Engineer: The target is 3-hydroxylacyl-ACP dehydratase from Desulfovibrio.

Target sequence: MIQPVPVTDLLPHRPPMLLLDALESFSAQAARAVLEVRADNPFLRPNGLLERAAFAEMLAQCFAAGTGACLRAAGQRAPGWGYLAALRDVIVHDDARLGQRLAVTVCLTARLGNIAVVTGEVWCGEKLLASGQIKVFLPEEE

Starting minibinder sequence: MRMIRKRFRGFEAKTFVSDDPRDDYPFVHMTDERGRVVIIYISRDGEVFVNVLRARNEEERERVVEVAREFAREWLRRR

Modelled complex:
Amino acid sequence: MIQPVPVTDLLPHRPPMLLLDALESFSAQAARAVLEVRADNPFLRPNGLLERAAFAEMLAQCFAAGTGACLRAAGQRAPGWGYLAALRDVIVHDDARLGQRLAVTVCLTARLGNIAVVTGEVWCGEKLLASGQIKVFLPEEE
Amino acid sequence: MRMIRKRFRGFEAKTFVSDDPRDDYPFVHMTDERGRVVIIYISRDGEVFVNVLRARNEEERERVVEVAREFAREWLRRR
């Protein structure tokens, strides 16, 4: 039986920096999450549109939440924190605005030492709002 | 990709670079020995966004933001 997992159980982030509302599905390489664009979103510009960086952060949080969910399901301690290090071809195809409900999908495409290469998309309904690649730096645990 | 570390006003600032011109590295991660954590995002237009992830209270949060903005101004001047 699958149901959305509250992201507060999966991520150390808290409002307003916690952008995601729930993790809807996950696997070892992919995840899907949902959120509503709220008034306290730190990336919300005065004109009601989200800054480009918000989309990159959504992808990063979705990936981290999916990873945490997988480890939790295997009875393991969730990893600490990763750093959103780089963006590649993160493009805003259509702006996101206050009040919209968004879906975020990500896929791990490569692991290069301490770097996870993740691609993803952000959707509002059937409209693609953003897509791109991020690199997340995964420090060694100690 | 390489991590570059720099000390600034009691923080360690970390950023990333690579030889691939298609990568954009708009983030600086700053931490100090007291466990304060702040992320600076610098847009392509030079706009600076400061996100404090860990601080004990509002006074420390304001202090961290001030330090982060000073760092960002110096970073932008050297472009």
């Amino acid at each position: 039986m699958i149901q959305p997992v509250p992201v507060t159980d999966l991520l150390p982030h808290r409002p307003p920096m916690l952008l995601l509302d729930a993790l809807e599905s996950f696997s070892a390489q992919a995840a899907r999450a949902v959120l509503e664009v709220r008034a306290d979103n730190p990336f919300l510009r005065p004109n009601g549109l989200l800054e480009r960086a918000a989309f990159a952060e959504m992808l990063a949080q979705c990936f981290a939440a999916g990873t945490g969910a997988c480890l939790r399901a295997a009875g393991q301690r969730a990893p600490g924190w990763g750093y959103l290090a780089a963006l590649r071809d993160v493009i805003v195809h259509d702006d996101a605005r206050l009040g919209q409900r968004l879906a975020v999908t990500v896929c791990l495409t490569a692991r290069l030492g301490n770097i996870a290469v993740v691609t993803g998309e952000v959707w509002c309904g059937e409209k693609l709002l953003a897509s791109g690649q991020i690199k997340v730096f995964l420090p060694e645990e100690e | 990709m390489r991590m570059i570390r720099k000390r600034f006003r009691g923080f360690e600032a970390k950023t990333f670079v690579s030889d691939d011109p298609r990568d954009d590295y708009p983030f600086v991660h700053m931490t100090d020995e007291r466990g304060r954590v702040v992320i600076i995002y610098i847009s392509r237009d030079g706009e600076v966004f400061v996100n404090v992830l860990r601080a004990r209270n509002e006074e420390e949060r304001e202090r961290v933001v001030e330090v982060a903005r000073e760092f960002a101004r110096e970073w932008l001047r050297r472009r």

Analyst: Every structure and binding outcome here is predicted, not measured.

Engineer: The first trial makes the binder substitutions F16Y, R44P and W75F. What happens?

Analyst: Predicted binding is reduced. The binder's Phe16, on strand 2, starts out against target Ala85 and Phe137, its loop residue Arg44 lies near the like-charged target Arg52, and its helical Trp75 makes no steady contact. The variant cannot be placed reliably, so the cause is unclear.

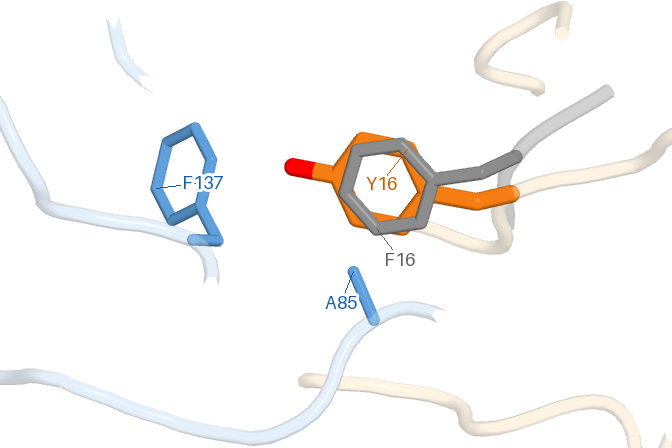
F16Y is shown with the old side chain in gray, the new one in orange, and target Ala85 and Phe137 in blue. The close-ups each come from a single predicted structure, whose polar contacts are dashed; the discussion ignores those that don't recur across predictions.

Engineer: What about R22N and D23G, in the loop before strand 3?

Analyst: That pair ranks worse, with no dependable binding position. Replacing binder Arg22 removes a positive charge beside target Arg88, but glycine cannot supply the salt bridges from binder Asp23 to target Arg88 and Lys135. Losing the acid may outweigh any relief from repulsion.

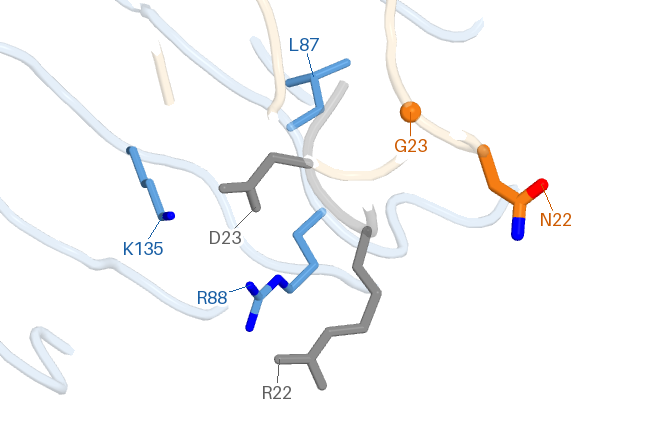
R22N and D23G are overlaid on the earlier pose beside target Leu87, Arg88 and Lys135.

Engineer: And E47G with F49M, on strand 5?

Analyst: Predicted binding is essentially unchanged, so the starting design remains the incumbent. Glycine removes an acid near target Glu51, while binder position 49 trades contact with that glutamate for target Phe43.

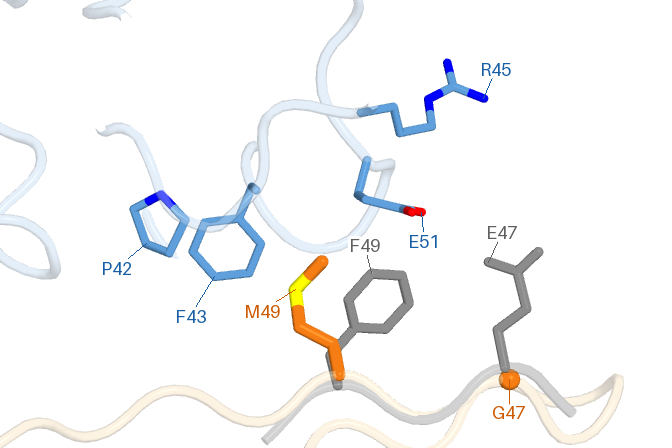
E47G and F49M appear with target Pro42, Phe43, Arg45 and Glu51.

Engineer: How do F27V, on strand 3, and E62R, in the helix, fare?

Analyst: They rank far better, and this design becomes the incumbent. Binder Phe27 rests on target Leu84 and Leu87, whereas the valine meets Leu84 and Ala85. The binder shifts, bringing its Lys14 and Phe16 onto target Tyr83 and its Arg44 away from target Arg52. A small side chain suited to strands may fit this surface better. Binder position 62 has no steady contact either way, though its contribution is not separated.

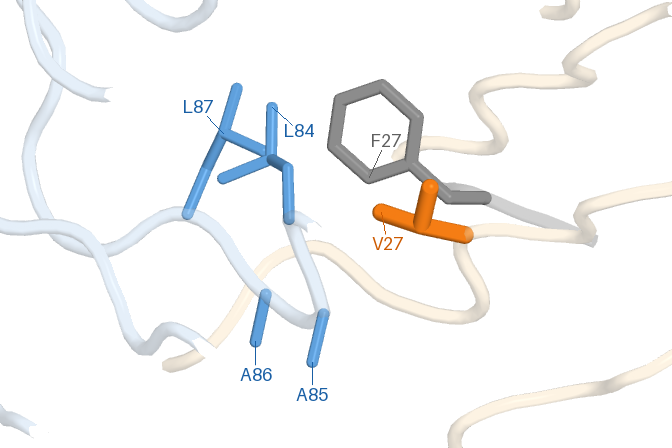
F27V is shown against target Leu84, Ala85, Ala86 and Leu87.

Engineer: What do K14W, D24L and N51F do to that design?

Analyst: They greatly reduce predicted binding. Binder Trp14 still touches target Tyr83, and binder Phe51 exchanges target Pro42 for Glu51 and Ala53 while keeping Phe43. At the start of strand 3, binder Leu24 retains the backbone hydrogen bond to target Leu87 but loses the aspartate's salt bridge to target Arg52. Lost charge or added bulk could be responsible.

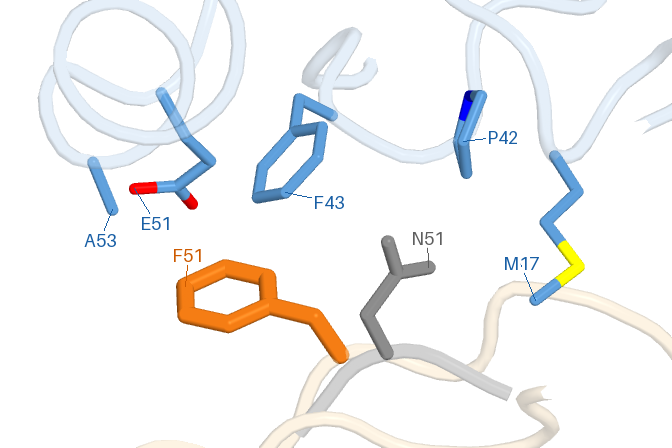
N51F appears among target Met17, Pro42, Phe43, Glu51 and Ala53.

Engineer: What comes of P26M with R36N?

Analyst: Predicted binding is improved, and both are carried forward. Binder Met26 only grazes target Ala85, where proline makes no steady contact, and binder loop position 36 stays out of contact. The binder's Asp20 switches its salt bridge from target Arg88 to Lys135, and its Asp24 loses the one to target Arg52. Removing proline may make strand 3 more regular, but the direct contacts explain little.

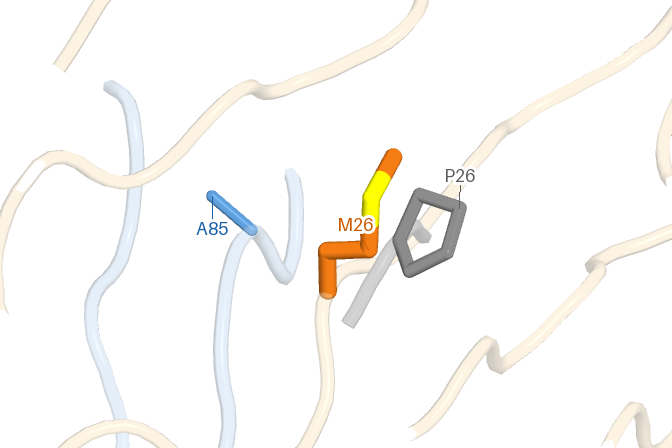
P26M is shown beside target Ala85.

Engineer: How about M3E, on strand 1, with D24Q?

Analyst: The variant ranks far worse. Binder Gln24 keeps the backbone bond to target Leu87, but loses the aspartate's contact with target Arg88 and its hydrogen bond to the backbone of target Asp89. Meanwhile, binder Glu3 puts a charge against target Phe137 in place of a nonpolar methionine. Either change could be costly.

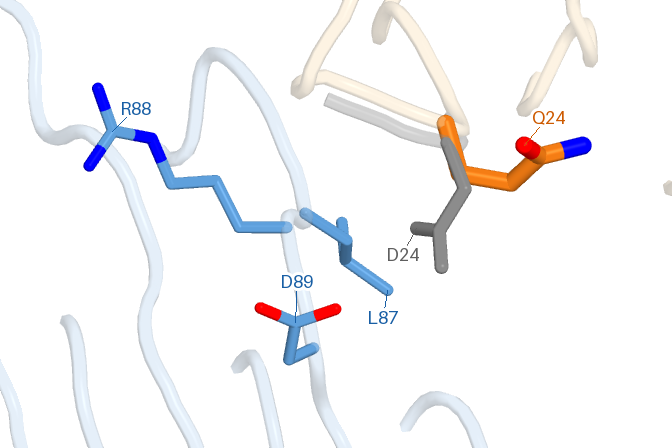
D24Q appears with target Leu87, Arg88 and Asp89.

Engineer: Where do K14L, F49I and N51V land?

Analyst: They rank better and form the new incumbent. Binder Leu14 keeps the contact with target Tyr83. On binder strand 5, Ile49 reaches target Glu51, which the phenylalanine no longer touches, and Val51 adds target Pro42 to the existing Phe43 contact. Modest hydrophobic side chains plausibly suit the target's rings, though the credit belongs to the set.

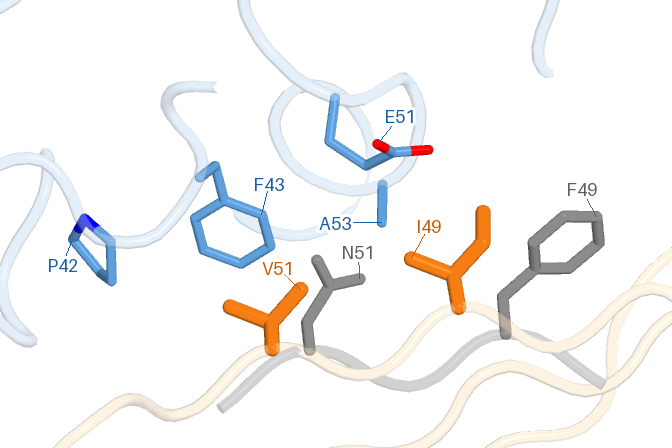
F49I and N51V are shown with target Pro42, Phe43, Glu51 and Ala53.

Engineer: What follows from R22K, H29Y and Y41E?

Analyst: Predicted binding is sharply reduced, and no reliable complex emerges. In the incumbent, His29 on strand 3 touches target Tyr83 and hydrogen-bonds to the backbone of target Leu84. Binder Tyr41, on strand 4, lies against target Phe43, Ala53 and Leu87. Tyrosine may disrupt the histidine's bond, and glutamate probably suits that nonpolar patch poorly. R22K preserves the positive charge.

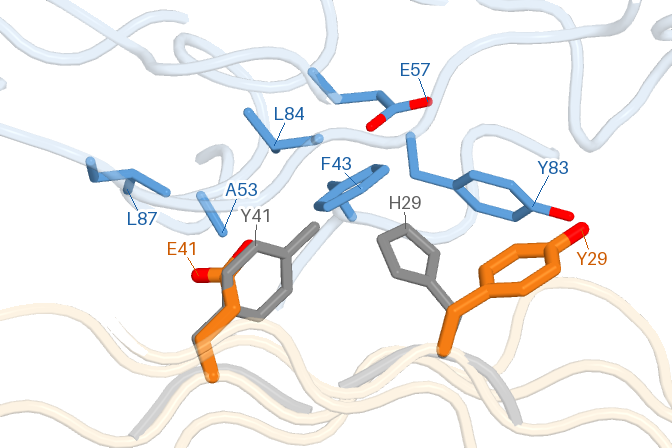
H29Y and Y41E are overlaid on the earlier pose near target Phe43, Ala53, Tyr83, Leu84 and Leu87.

Engineer: And F16V, D24N and I49N together?

Analyst: They rank far worse, leaving the binder's position uncertain. Its Phe16 normally spans target Tyr83, Ala85 and Phe137, a reach valine probably lacks. The asparagines remove the charge of binder Asp24 and the nonpolar side chain against target Glu51, so blame cannot be assigned.

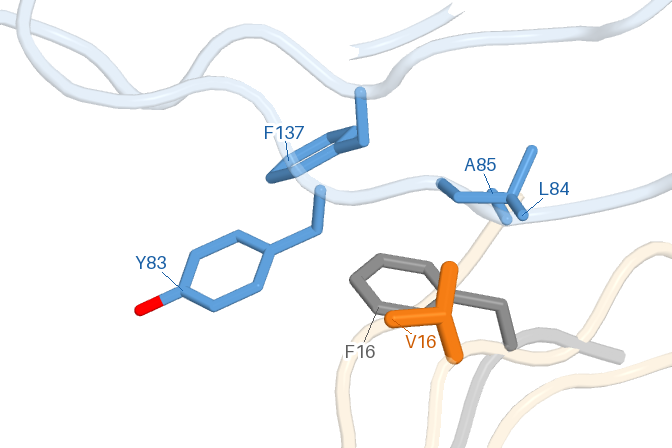
F16V appears with target Tyr83, Leu84, Ala85 and Phe137.

Engineer: What is the result for K6L, Y25F and T31S?

Analyst: Predicted binding is improved, so the incumbent takes all three. Binder Phe25 keeps the tyrosine's packing and backbone hydrogen bond with target Leu87 and adds contact with target Arg52. Aromatic rings can lie favorably against arginine, which may help. Binder strand positions 6 and 31 have no steady target contact before or after, but could act through the fold.

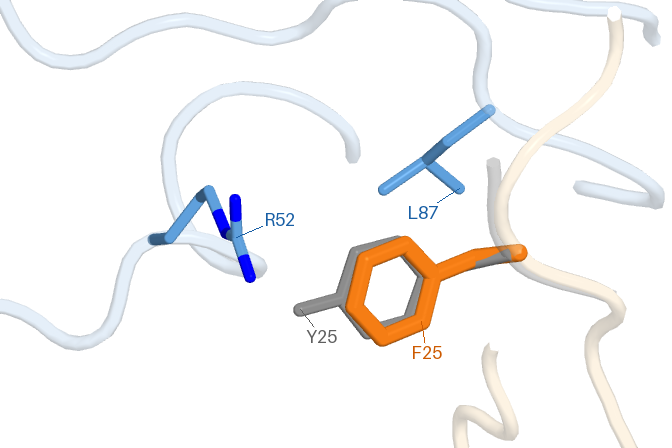
Y25F is shown with target Arg52 and Leu87.

Engineer: How does the design respond to M3E, D24V and F25R?

Analyst: It ranks far worse and has no trustworthy pose. Judging from the incumbent, binder Arg25 would bring a like charge toward target Arg52, and binder Glu3 an acid toward target Phe137. Valine's side chain also cannot hydrogen-bond to the backbone of target Asp89.

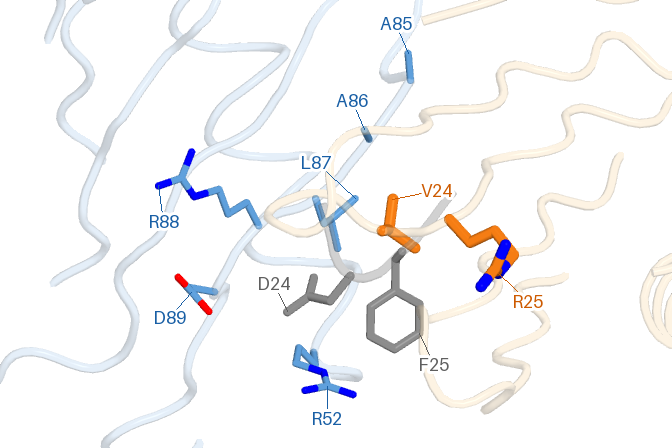
D24V and F25R are overlaid on the earlier pose near target Arg52, Leu87, Arg88 and Asp89.

Engineer: What about M1E, at the amino terminus, with M26I?

Analyst: Predicted binding is reduced. Binder Met1 lies against target Ala85, Ile115 and Lys135; glutamate keeps Ile115 and forms a salt bridge with Lys135, but loses Ala85. Binder Ile26 brushes the target just as methionine does. An added salt bridge may not repay lost nonpolar packing.

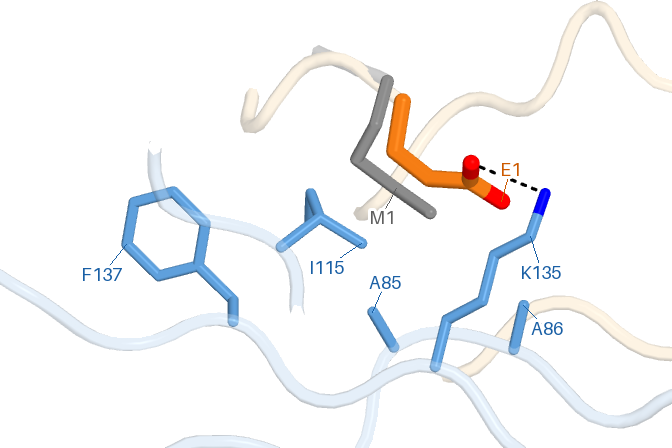
M1E appears among target Ala85, Ile115, Lys135 and Phe137.

Engineer: Suppose strand 3 takes D24L and V27W?

Analyst: That ranks far worse, with no convincing placement. Binder Val27 nestles against target Leu84 and Ala85 and shares a backbone hydrogen bond with the latter. Tryptophan may be too large for that close pairing, while leucine removes the polar side chain near target Asp89.

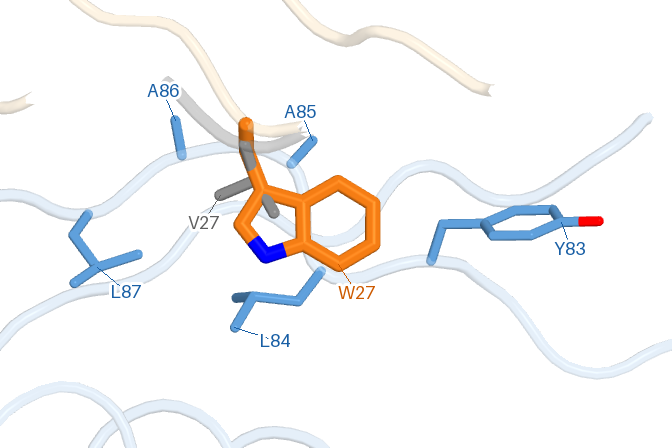
V27W is overlaid on the earlier pose along target Tyr83 through Leu87.

Engineer: And D24E, V27Y and V51H?

Analyst: Predicted binding is greatly reduced, and the new contacts are uncertain. On the binder, glutamate keeps the charge at 24 but lengthens the side chain, tyrosine restores bulk at 27, and histidine makes 51 more polar where valine meets target Pro42 and Phe43. Any of these could spoil the fit.

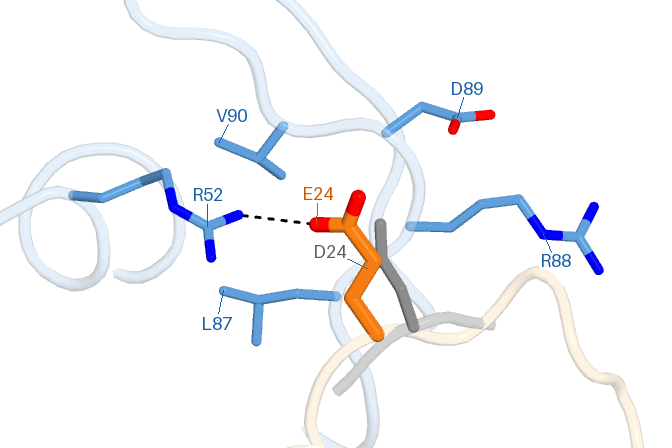
D24E is shown with target Arg52, Leu87, Arg88 and Asp89.

Engineer: How do M26L and Y41W compare with the incumbent?

Analyst: They rank far worse. Binder Tyr41 now touches only target Ala53, whereas tryptophan also reaches target Phe43, Leu84 and Leu87. Binder position 26 moves from target Ala85 to Ala86, and binder Met1 loses target Lys135. The contacts do not readily explain so large a drop.

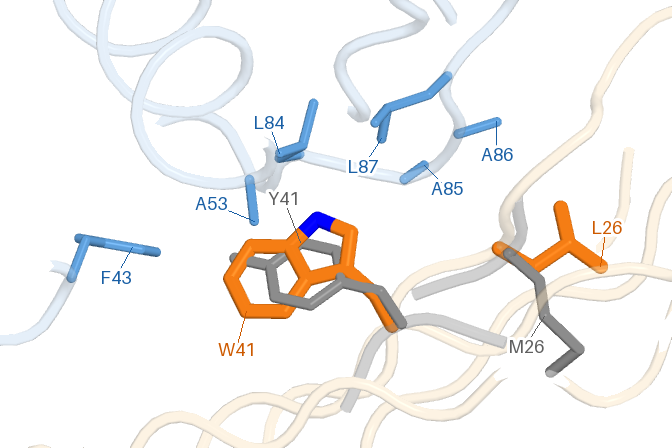
M26L and Y41W appear with target Phe43, Ala53 and Leu84 through Leu87.

Engineer: What do F16Y, D24P and E47K give?

Analyst: Much reduced predicted binding, without a reliable pose. Binder Glu47 forms a salt bridge with target Arg52 in the incumbent, so lysine could turn attraction into repulsion. Proline may disturb the backbone pairing with target Leu87, and tyrosine adds a hydroxyl at a largely nonpolar patch.

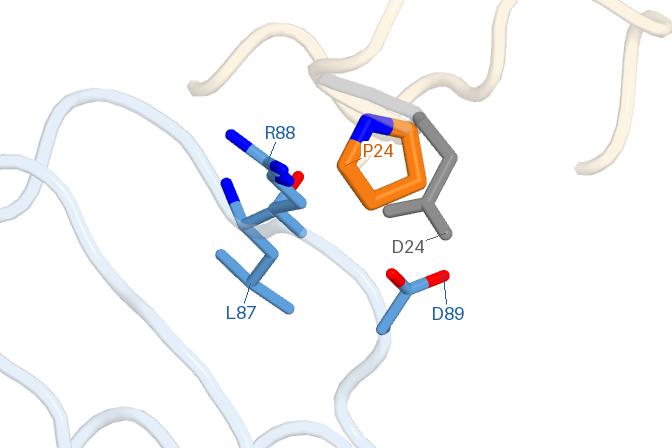
D24P is overlaid on the earlier pose beside target Leu87, Arg88 and Asp89.

Engineer: What if F16Y comes with D24L?

Analyst: The pair ranks far worse, and its placement is unresolved. The hydroxyl may be unwelcome among target Tyr83, Ala85 and Phe137, and leucine cannot reproduce aspartate's polar chemistry near target Asp89. Their effects remain entangled.

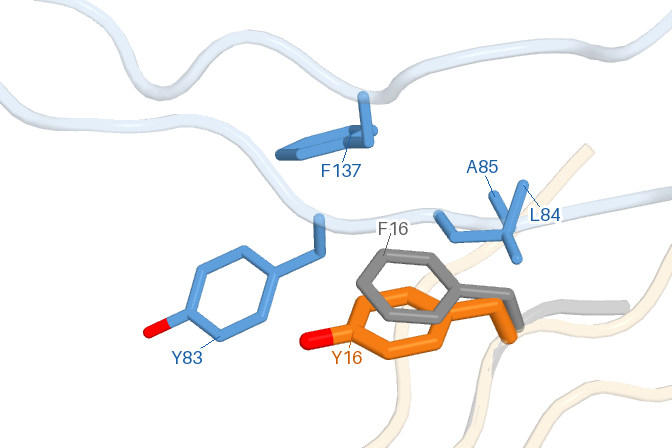
F16Y is overlaid on the earlier pose with target Tyr83, Leu84, Ala85 and Phe137.

Engineer: And M1F with F16V?

Analyst: Predicted binding is strongly reduced. Binder Val16 keeps target Ala85 and Phe137 but no longer reaches Tyr83. Binder Phe1 keeps target Ile115 and Lys135 but loses Ala85. Both substitutions stay hydrophobic, which suggests that shape matters here too.

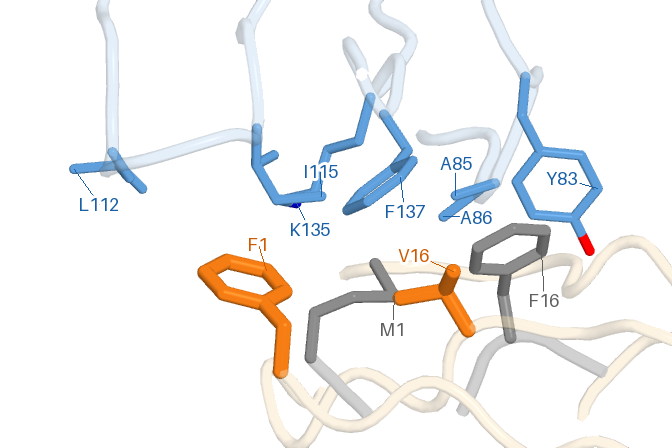
M1F and F16V appear with target Tyr83, Ala85, Ile115, Lys135 and Phe137.

Engineer: Which design is best overall?

Analyst: The one carrying K6L, K14L, Y25F, P26M, F27V, T31S, R36N, F49I, N51V and E62R. It ranks far better than the start, with a confidently predicted interface.

Its sequence: MRMIRLRFRGFEALTFVSDDPRDDFMVVHMSDERGNVVIIYISRDGEVIVVVLRARNEEERRRVVEVAREFAREWLRRR

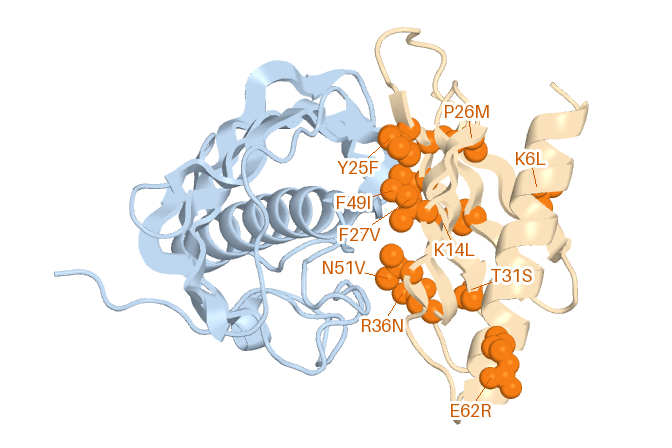
The whole final complex shows the target in pale blue and the binder in pale orange, with side chains that differ from the start as orange spheres.

Engineer: What does this target want from a binder?

Analyst: The predictions favor a binder strand hydrogen-bonded along the target backbone from Leu84 to Asp89, carrying a short Asp24, an aromatic Phe25, a small Val27 and His29. Beside it, they favor nonpolar cover from binder Met1, Met3, Leu14 and Phe16 over target Tyr83, Ala85, Ile115 and Phe137, and a compact binder Val51 against target Pro42 and Phe43. Binder acids meet the positive charges: Asp20 and Asp23 pair with target Lys135, and Glu47 with target Arg52.

On the binder, they disfavor large rings at 27, acids at 1, 3 or 41, and replacing Phe16 or Asp24, even though that aspartate sits near target Asp89. Those substitutions all come in combinations, so each preference is an inference. Overall, close backbone pairing with well-fitted side chains fares better in the predictions than added bulk.